# Mutations in an antibody Fv against ribosome-binding factor A

The target is ribosome-binding factor A from Syntrophobacterales.

Target sequence: MGGQRTERVADLIQKEVAYIIQRKVRDPRLVGITITAVRMSRDLKRATVFYCDTLGRHERSDIDAAFAKARTFIRRELAERVYLRYLPDLSFVYDDSFDYGEKIDLLLRKIHGNG

Starting Fv, numbered sequentially along each chain: VH: QVQLVQSGAEVKKPGASVKVSCKASGYSITSSGISWVRQAPGQGLEWMGVILRGRYIEYAQKLQGRVTMTTDTSTSTAYMELRSLRSDDTAVYYCARLIDNGMDVWGQGTTVTVSS VL: DIQMTQSPSSLSASVGDRVTITCRASEDVYGELSWYQQKPGKAPKLLIYATDDLHTGVPSRFSGSGSGTDFTLTISSLQPEDFATYYCQQSFDLPTFGQGTKLEIK

The predicted pose of the binder on its target:
Amino acid sequence: MGGQRTERVADLIQKEVAYIIQRKVRDPRLVGITITAVRMSRDLKRATVFYCDTLGRHERSDIDAAFAKARTFIRRELAERVYLRYLPDLSFVYDDSFDYGEKIDLLLRKIHGNG
Amino acid sequence: QVQLVQSGAEVKKPGASVKVSCKASGYSITSSGISWVRQAPGQGLEWMGVILRGRYIEYAQKLQGRVTMTTDTSTSTAYMELRSLRSDDTAVYYCARLIDNGMDVWGQGTTVTVSS
Amino acid sequence: DIQMTQSPSSLSASVGDRVTITCRASEDVYGELSWYQQKPGKAPKLLIYATDDLHTGVPSRFSGSGSGTDFTLTISSLQPEDFATYYCQQSFDLPTFGQGTKLEIK
Repeated sequence: MGGQRTERVADLIQKEVAYIIQRKVRDPRLVGITITAVRMSRDLKRATVFYCDTLGRHERSDIDAAFAKARTFIRRELAERVYLRYLPDLSFVYDDSFDYGEKIDLLLRKIHGNG
Repeated sequence: QVQLVQSGAEVKKPGASVKVSCKASGYSITSSGISWVRQAPGQGLEWMGVILRGRYIEYAQKLQGRVTMTTDTSTSTAYMELRSLRSDDTAVYYCARLIDNGMDVWGQGTTVTVSS
Repeated sequence: DIQMTQSPSSLSASVGDRVTITCRASEDVYGELSWYQQKPGKAPKLLIYATDDLHTGVPSRFSGSGSGTDFTLTISSLQPEDFATYYCQQSFDLPTFGQGTKLEIK
């Protein structure tokens, strides 16, 4: 149950943080950001929030600065929306898993033929 | 009728602690936040901190380490404790219900006087 | 912390006047700006939240506007009960209040 609980909390955080960034944060540097995954620490006190930039209008350093400025606001908004014993600290990290996912997909097709 | 009723006036010496209570009625204290705001004589409003849903806490930076905010759901009461009191902590202390849109219901205020 | 500066610090006006009070933040607060009214010996009262949203029960003569770092509270036709001190507050980061604007009868 512990592993399933961390996954459920990660899914909840992903959904709610995506909503907050889309609907509540008005910083233009965060327009077009998609939250792709959340990884929870074992003790549920830290969350790593993975993002990608679908519009590509801003340098990654500018996007990271926008997240740093908005972190307190995002965390407070999250506290109003979720019922957790501990609200995790949030870290925002660029997600480059698209290249990894594409490599895995290519490998699966090679192993299974024309899968 | 949403209402916040605070404990009575307090007189303290420097170095002491004070704990102000804020009893909520007409709503569930866990459904929103409780903010604490103080006002020194003749001065403006100073935000002290907030406790959201009994769990998430933010404190004003200058009060970090001296203040503790808690709730007791069984009595529908929020508490603010300020330790190591100084004369410049003399103020009226307010609790207020924080909803998405601001501090919409305020307690009547509690005067805390710190004098030697 | 984000510093909030109100202007003017005090102002005298007559019943029926249009009154404007301004509030400047030291950095962008992304519209997370509220206005409160306080009369002597009383707790503050919420007027406006999210820059321009009027709190329930507040008269329509009160309005808010602004963006970025600059915000305005307007009273379109001043009434006798509007003589009070007005505070802005940002809540994007750790909340901070402006120093207040005292509105007095001329």

All structures and binding effects described here are predicted by computation, and none has been measured in a laboratory.

## The light-chain loops near Arg26 and Arg76

Introducing L:Y30R gives a decline in predicted binding. In the starting design, L:Tyr30 of CDR-L1 lies against Arg26, Asp27 and Lys69 and hydrogen-bonds to Asp27 (L: and H: mark the light and heavy chains, and target residues have no prefix). The mutant cannot be placed reliably on the target. Replacing an aromatic ring with a positive charge between two basic residues is a plausible cause, and the starting design remains the parent sequence.

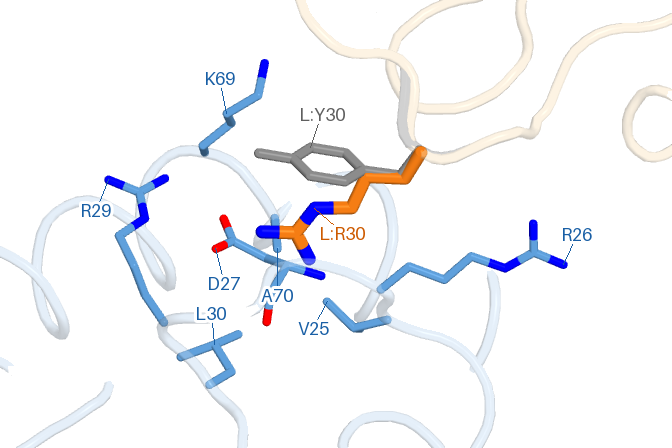
L:Y30R laid onto the parent's pose near Arg26, Asp27 and Lys69, with the old side chain in gray, the new one in orange and target residues in blue. Throughout, dashed lines are the polar contacts of just the one model drawn; the description keeps to bonds found in a majority of the models.

Predicted affinity for L:G31D/L:S91A is compromised. In the parent sequence, L:Gly31 only grazes Arg26, while the backbone of L:Ser91 in CDR-L3 hydrogen-bonds to Arg76. The double mutant has no dependable binding geometry, so its contacts are unknown, and the loss cannot be assigned to either mutation. Neither is kept.

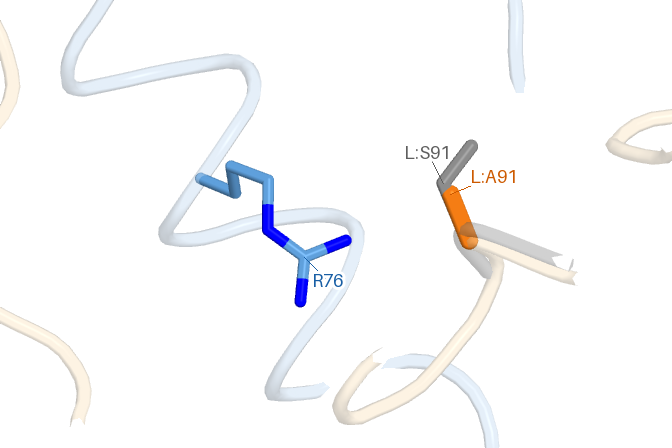
The L:S91A mutation beside target Arg76.

## CDR-H2 and CDR-L3 along the Arg76 helix

After H:L52F, the predicted affinity for the target is higher. H:Leu52 of CDR-H2 hardly reaches Arg76, Ala79 and Glu80, whereas phenylalanine rests against all of them. The broad ring probably covers this face of the helix better. CDR-H3 also gains contacts: H:Asp100 forms a salt bridge with Lys24 and a backbone hydrogen bond to Glu80, and H:Asn101 hydrogen-bonds to Glu77. This mutant becomes the parent sequence.

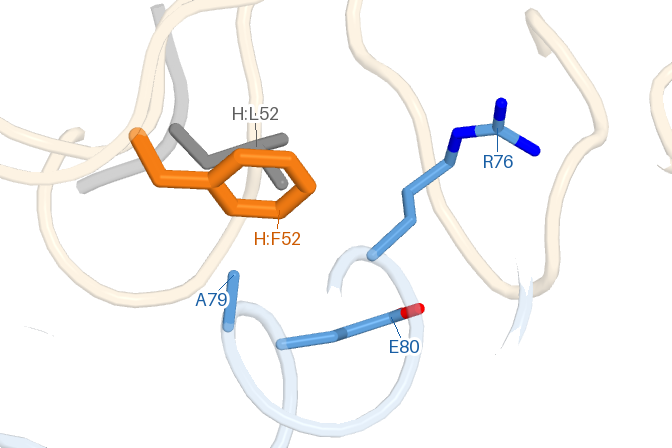
H:L52F with target Arg76, Ala79 and Glu80.

With L:D93N, the binder shows a large loss in predicted affinity relative to the parent sequence. L:Asp93 hydrogen-bonds to Thr72 and, through its backbone, to Arg76, but the asparagine mutant yields no trustworthy complex. The mutation removes a negative charge and replaces a hydrogen-bond acceptor with a donor. The contacts alone do not explain why so small a change costs so much, and aspartate is retained.

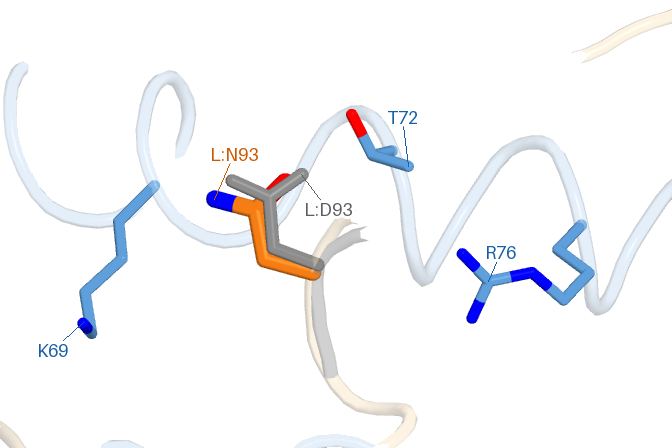
L:D93N with target Lys69, Thr72 and Arg76.

Introducing H:F52K/H:Y56F produces a steep decline in computed binding. H:Phe52 covers Arg76, Ala79 and Glu80, and H:Tyr56 lies against Arg75, Arg76, Ala79 and Leu87. The mutant's position on the target is uncertain. Exchanging a ring for a positive charge beside Arg76 seems more disruptive than removing a hydroxyl, but the two effects are not separated. Both mutations are dropped.

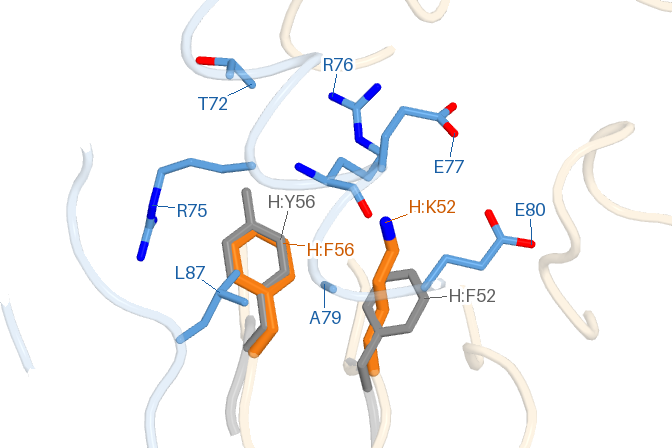
H:F52K/H:Y56F laid onto the parent's pose, with target Arg75, Arg76, Ala79, Glu80 and Leu87.

## CDR-L1 at the Arg26 loop

Modelled affinity for L:G31E is compromised, and the mutation is not kept. Like the glycine it replaces, glutamate makes only marginal contact with Arg26, and no salt bridge forms despite the opposite charges. Elsewhere, the backbone of L:Asp28 gains a hydrogen bond to Lys69, while H:Asp100 loses its salt bridge with Lys24. The added side chain may shift the interface without contributing a useful contact of its own.

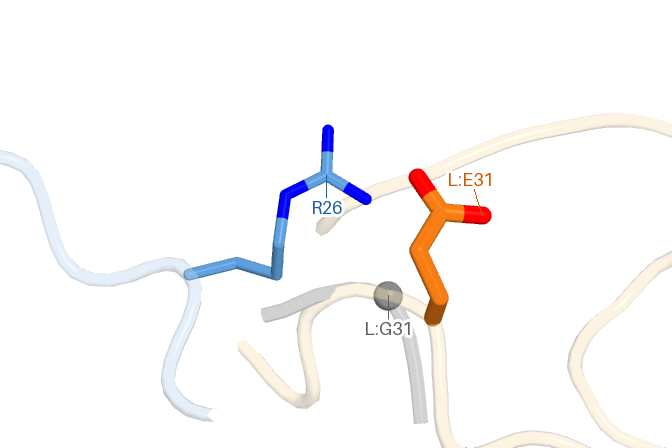
L:G31E beside target Arg26.

After L:Y30L, the expected affinity for the target is lower. Leucine still touches Lys69 but gives up the tyrosine's packing against Arg26 and Asp27 and its hydrogen bond to Asp27. Backbone hydrogen bonds appear from L:Asp28 to Lys69 and from L:Phe92 to Arg76, while the bond from L:Asp93 to Thr72 disappears. These rearrangements apparently do not make up for the lost contact with the target loop, so tyrosine stays.

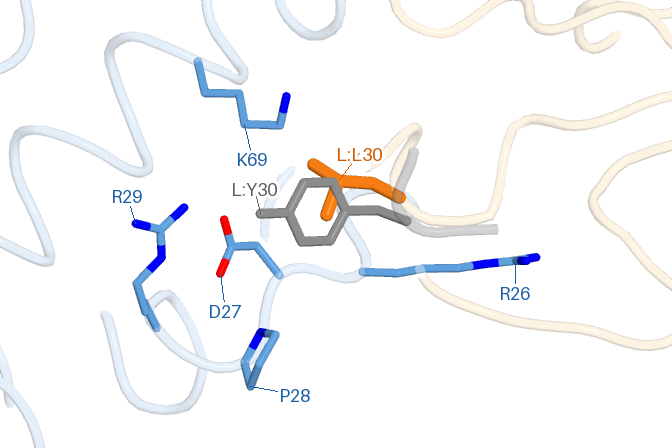
L:Y30L with target Arg26, Asp27 and Lys69.

## CDR-H2 and CDR-L3, from Lys69 to Leu87

With H:Y56L, the binder shows approximate parity in predicted affinity with the parent sequence. Leucine meets the same residues as tyrosine, namely Arg75, Arg76, Ala79 and Leu87, although the hydrogen bond from L:Asp93 to Thr72 is lost. This suggests that the position needs nonpolar bulk more than it needs a ring or a hydroxyl. The parent sequence is unchanged.

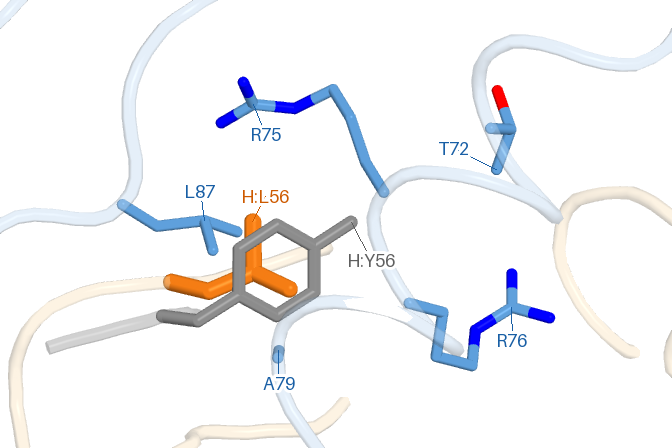
H:Y56L with target Arg75, Arg76, Ala79 and Leu87.

Introducing L:F92W gives an improvement in predicted binding. Both rings sit against Lys69, Ala70 and Phe73 on the target helix, and the larger indole probably covers this patch more fully. The gain comes even though L:Tyr30 loses its hydrogen bond to Asp27 and its contact with Lys69. L:F92W joins H:L52F in the parent sequence.

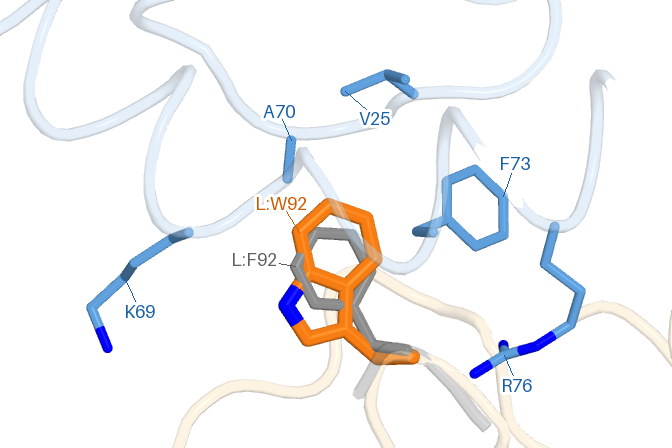
L:F92W with target Lys69, Ala70 and Phe73.

Computed affinity for H:R53H is essentially unaltered. H:Arg53 hydrogen-bonds to the backbone of Ala79, Glu80 and Val82, where the helix ends, and leans on Tyr83. Histidine keeps only the Ala79 bond and the Tyr83 contact. The additional bonds of arginine seem to add little, perhaps because ordering a long, flexible side chain offsets their benefit. The mutation is not carried forward.

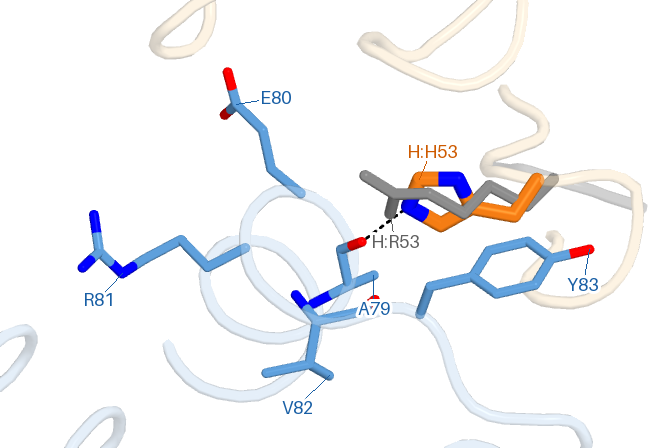
H:R53H with target Ala79, Glu80, Val82 and Tyr83.

## CDR-L1, CDR-L3 and CDR-H3 around Arg26, Phe73 and Glu80

After L:G31Q, the modelled affinity for the target is lower. Glutamine makes fuller contact with Arg26 than glycine does, and the neighboring L:Tyr30 switches its hydrogen bond from Arg29 to Asp27. Since glutamate also fares worse here, the loop may depend on the small size or backbone freedom of glycine, which stays in the parent sequence.

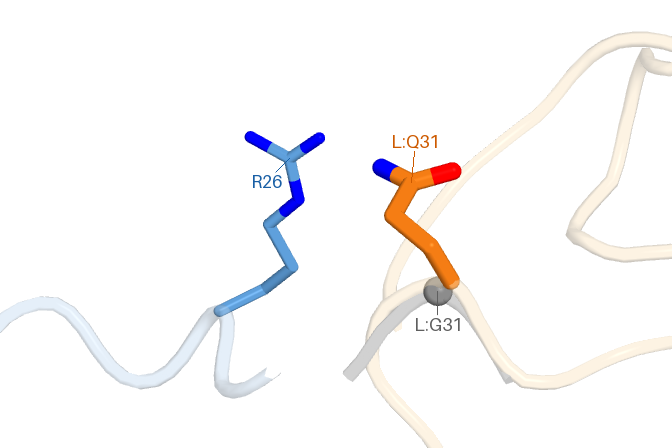
L:G31Q beside target Arg26.

With H:L98F/L:E32Q, the binder shows a gain in predicted affinity over the parent sequence. H:Leu98 of CDR-H3 only brushes Glu80, whereas phenylalanine settles against Arg76. L:Gln32 contacts Phe73 as the glutamate did, but without a charge. The new packing, a lower cost of burying a neutral amide beside an aromatic ring, or both could account for the gain. Neither mutation is tested alone, and both enter the parent sequence.

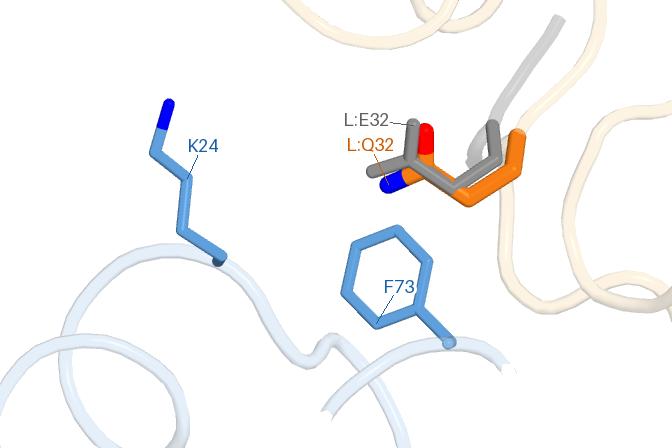
The L:E32Q mutation with target Lys24 and Phe73.

Introducing the reversion L:W92F brings a decline in expected binding. In the current parent sequence, L:Trp92 hydrogen-bonds to the backbone of Lys69 as well as covering Lys69, Ala70 and Phe73. Phenylalanine keeps the packing but has no side-chain donor, and renewed contact between L:Tyr30 and Lys69 does not compensate. Tryptophan is thus favored in two backgrounds, probably for its size and here also its indole NH, and it is retained.

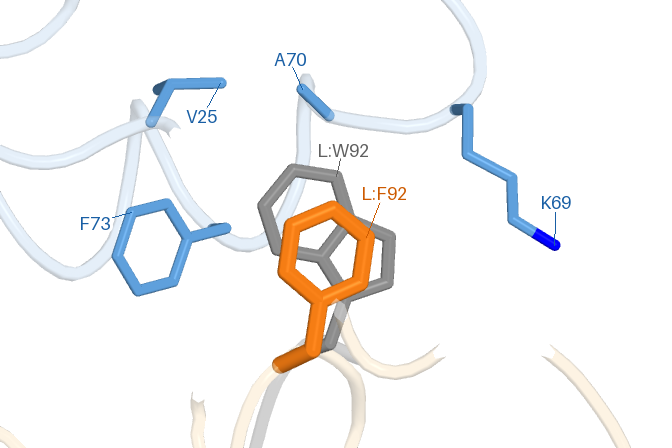
L:W92F with target Lys69, Ala70 and Phe73.

Predicted affinity for H:D100E is about the same as the parent's. Either acid forms the salt bridge with Lys24 and the backbone hydrogen bond to Glu80. Aspartate lies close to the like charges of Glu77 and Glu80, while glutamate is close only to Glu80. The site appears to tolerate either side-chain length, and aspartate remains.

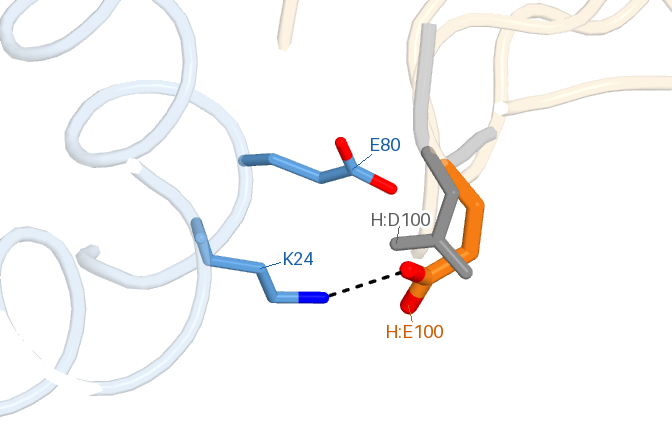
H:D100E with target Lys24 and Glu80.

After L:Y30V, the computed affinity for the target is lower. Valine preserves contact with Arg26 and Asp27 but cannot make the hydrogen bond that tyrosine now forms with Arg29. Together with the arginine and leucine mutants, this suggests that the target loop is best matched by a neutral ring with a polar tip. Tyrosine is kept.

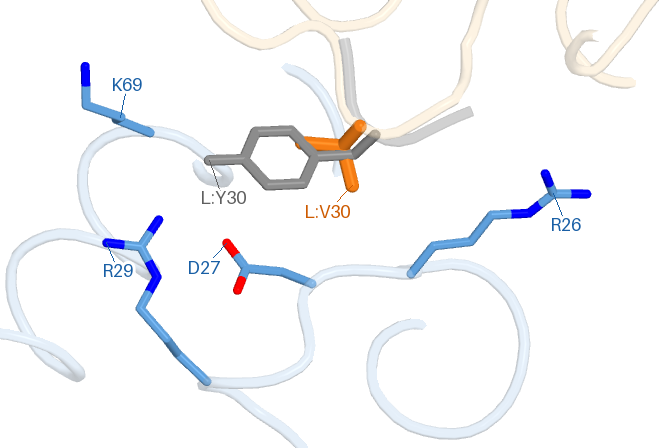
L:Y30V with target Arg26, Asp27 and Arg29.

## The aromatic residues facing the helix

With H:F52H/L:W92D, the binder shows a large loss in predicted affinity relative to the parent sequence. H:Phe52 normally covers Arg76, Ala79 and Glu80, while L:Trp92 covers Lys69, Ala70 and Phe73 and bonds to the Lys69 backbone. No reliable arrangement emerges for the mutant. Both mutations put more polar groups at packing sites, which probably explains the loss, though their shares are unknown. Neither is adopted.

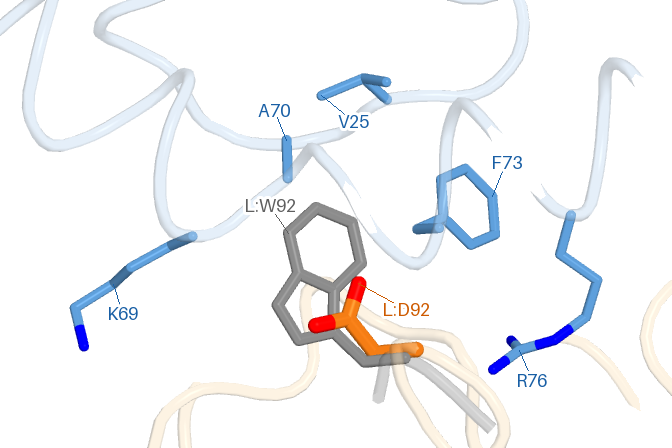
The L:W92D mutation laid onto the parent's pose, with target Lys69, Ala70 and Phe73.

Introducing H:Y56N leads to a decline in modelled binding. H:Tyr56 now rests against Ala79 and Leu87, and the shorter, polar asparagine reaches only Leu87. Because leucine is tolerated here in an earlier background, the likely cause is the loss of nonpolar surface against Ala79 more than the loss of aromaticity. The parent sequence keeps tyrosine.

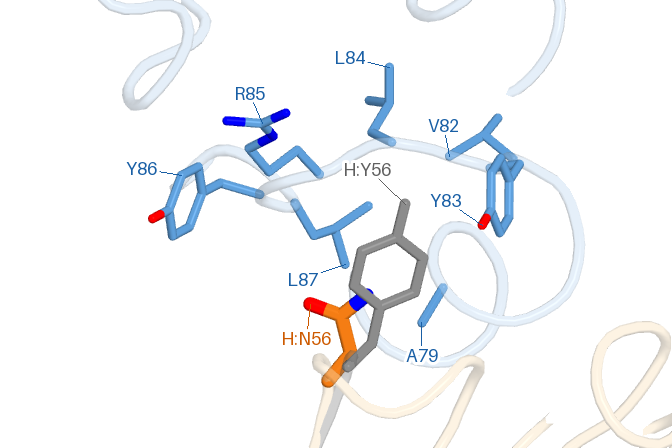
H:Y56N with target Ala79 and Leu87.

Expected affinity for H:F98W/L:D93S is essentially unaltered, and the pair is not carried forward. Tryptophan lies against Arg76 as phenylalanine does, and serine preserves the backbone hydrogen bond from L:Asp93 to Arg76. A negative charge at this light-chain position may therefore be dispensable in this background, although opposing effects of the two mutations could cancel. The large loss with asparagine remains unexplained.

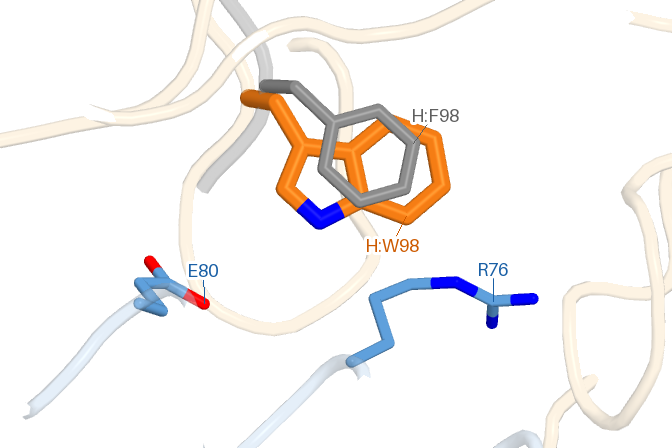
The H:F98W mutation with target Arg76 and Glu80.

## The interface as a whole

The best design carries H:L52F/H:L98F/L:E32Q/L:F92W. Its predicted binding is far better than that of the starting design, and its interface is modelled with confidence.

Final Fv: VH: QVQLVQSGAEVKKPGASVKVSCKASGYSITSSGISWVRQAPGQGLEWMGVIFRGRYIEYAQKLQGRVTMTTDTSTSTAYMELRSLRSDDTAVYYCARFIDNGMDVWGQGTTVTVSS VL: DIQMTQSPSSLSASVGDRVTITCRASEDVYGQLSWYQQKPGKAPKLLIYATDDLHTGVPSRFSGSGSGTDFTLTISSLQPEDFATYYCQQSWDLPTFGQGTKLEIK

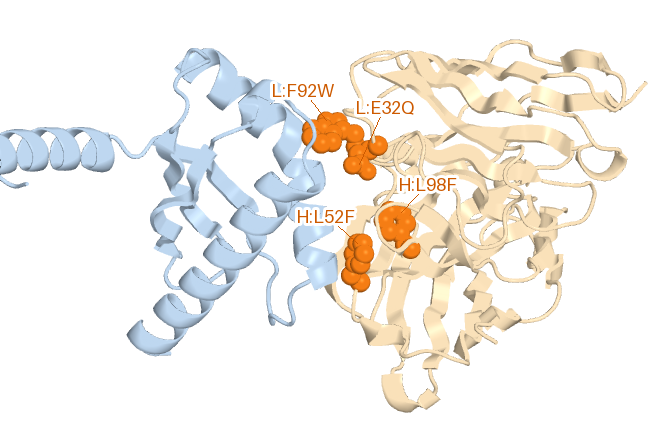
The whole final complex, with the target in pale blue, the binder in pale orange and the side chains that differ from the start as orange spheres.

The predictions favor broad, largely nonpolar side chains along the target helix from Lys69 to Glu80. The clearest cases are H:Phe52 over Arg76, Ala79 and Glu80, and L:Trp92 over Lys69, Ala70 and Phe73. H:Phe98 against Arg76 and the neutral L:Gln32 against Phe73 are favored as a pair. H:Tyr56 supplies bulk against Ala79 and Leu87, a role that leucine can also fill. At the Arg26 loop, the preferred residues are L:Tyr30, which both packs and hydrogen-bonds, and the small L:Gly31.

Polar contacts accompany this packing in the model. H:Glu58 pairs with Arg76 and L:Glu27 with Lys69, though neither is tested by mutation, and the backbones of L:Ser91 and L:Asp93 also hold Arg76. Glutamate can stand in for H:Asp100 opposite Lys24, and histidine for H:Arg53 at the end of the helix.

The predictions disfavor arginine or aliphatic residues in place of L:Tyr30, glutamate or glutamine in place of L:Gly31, and asparagine in place of H:Tyr56 or L:Asp93. They also weigh heavily against the double mutants that put charged or polar residues where H:Phe52 or L:Trp92 meets the helix.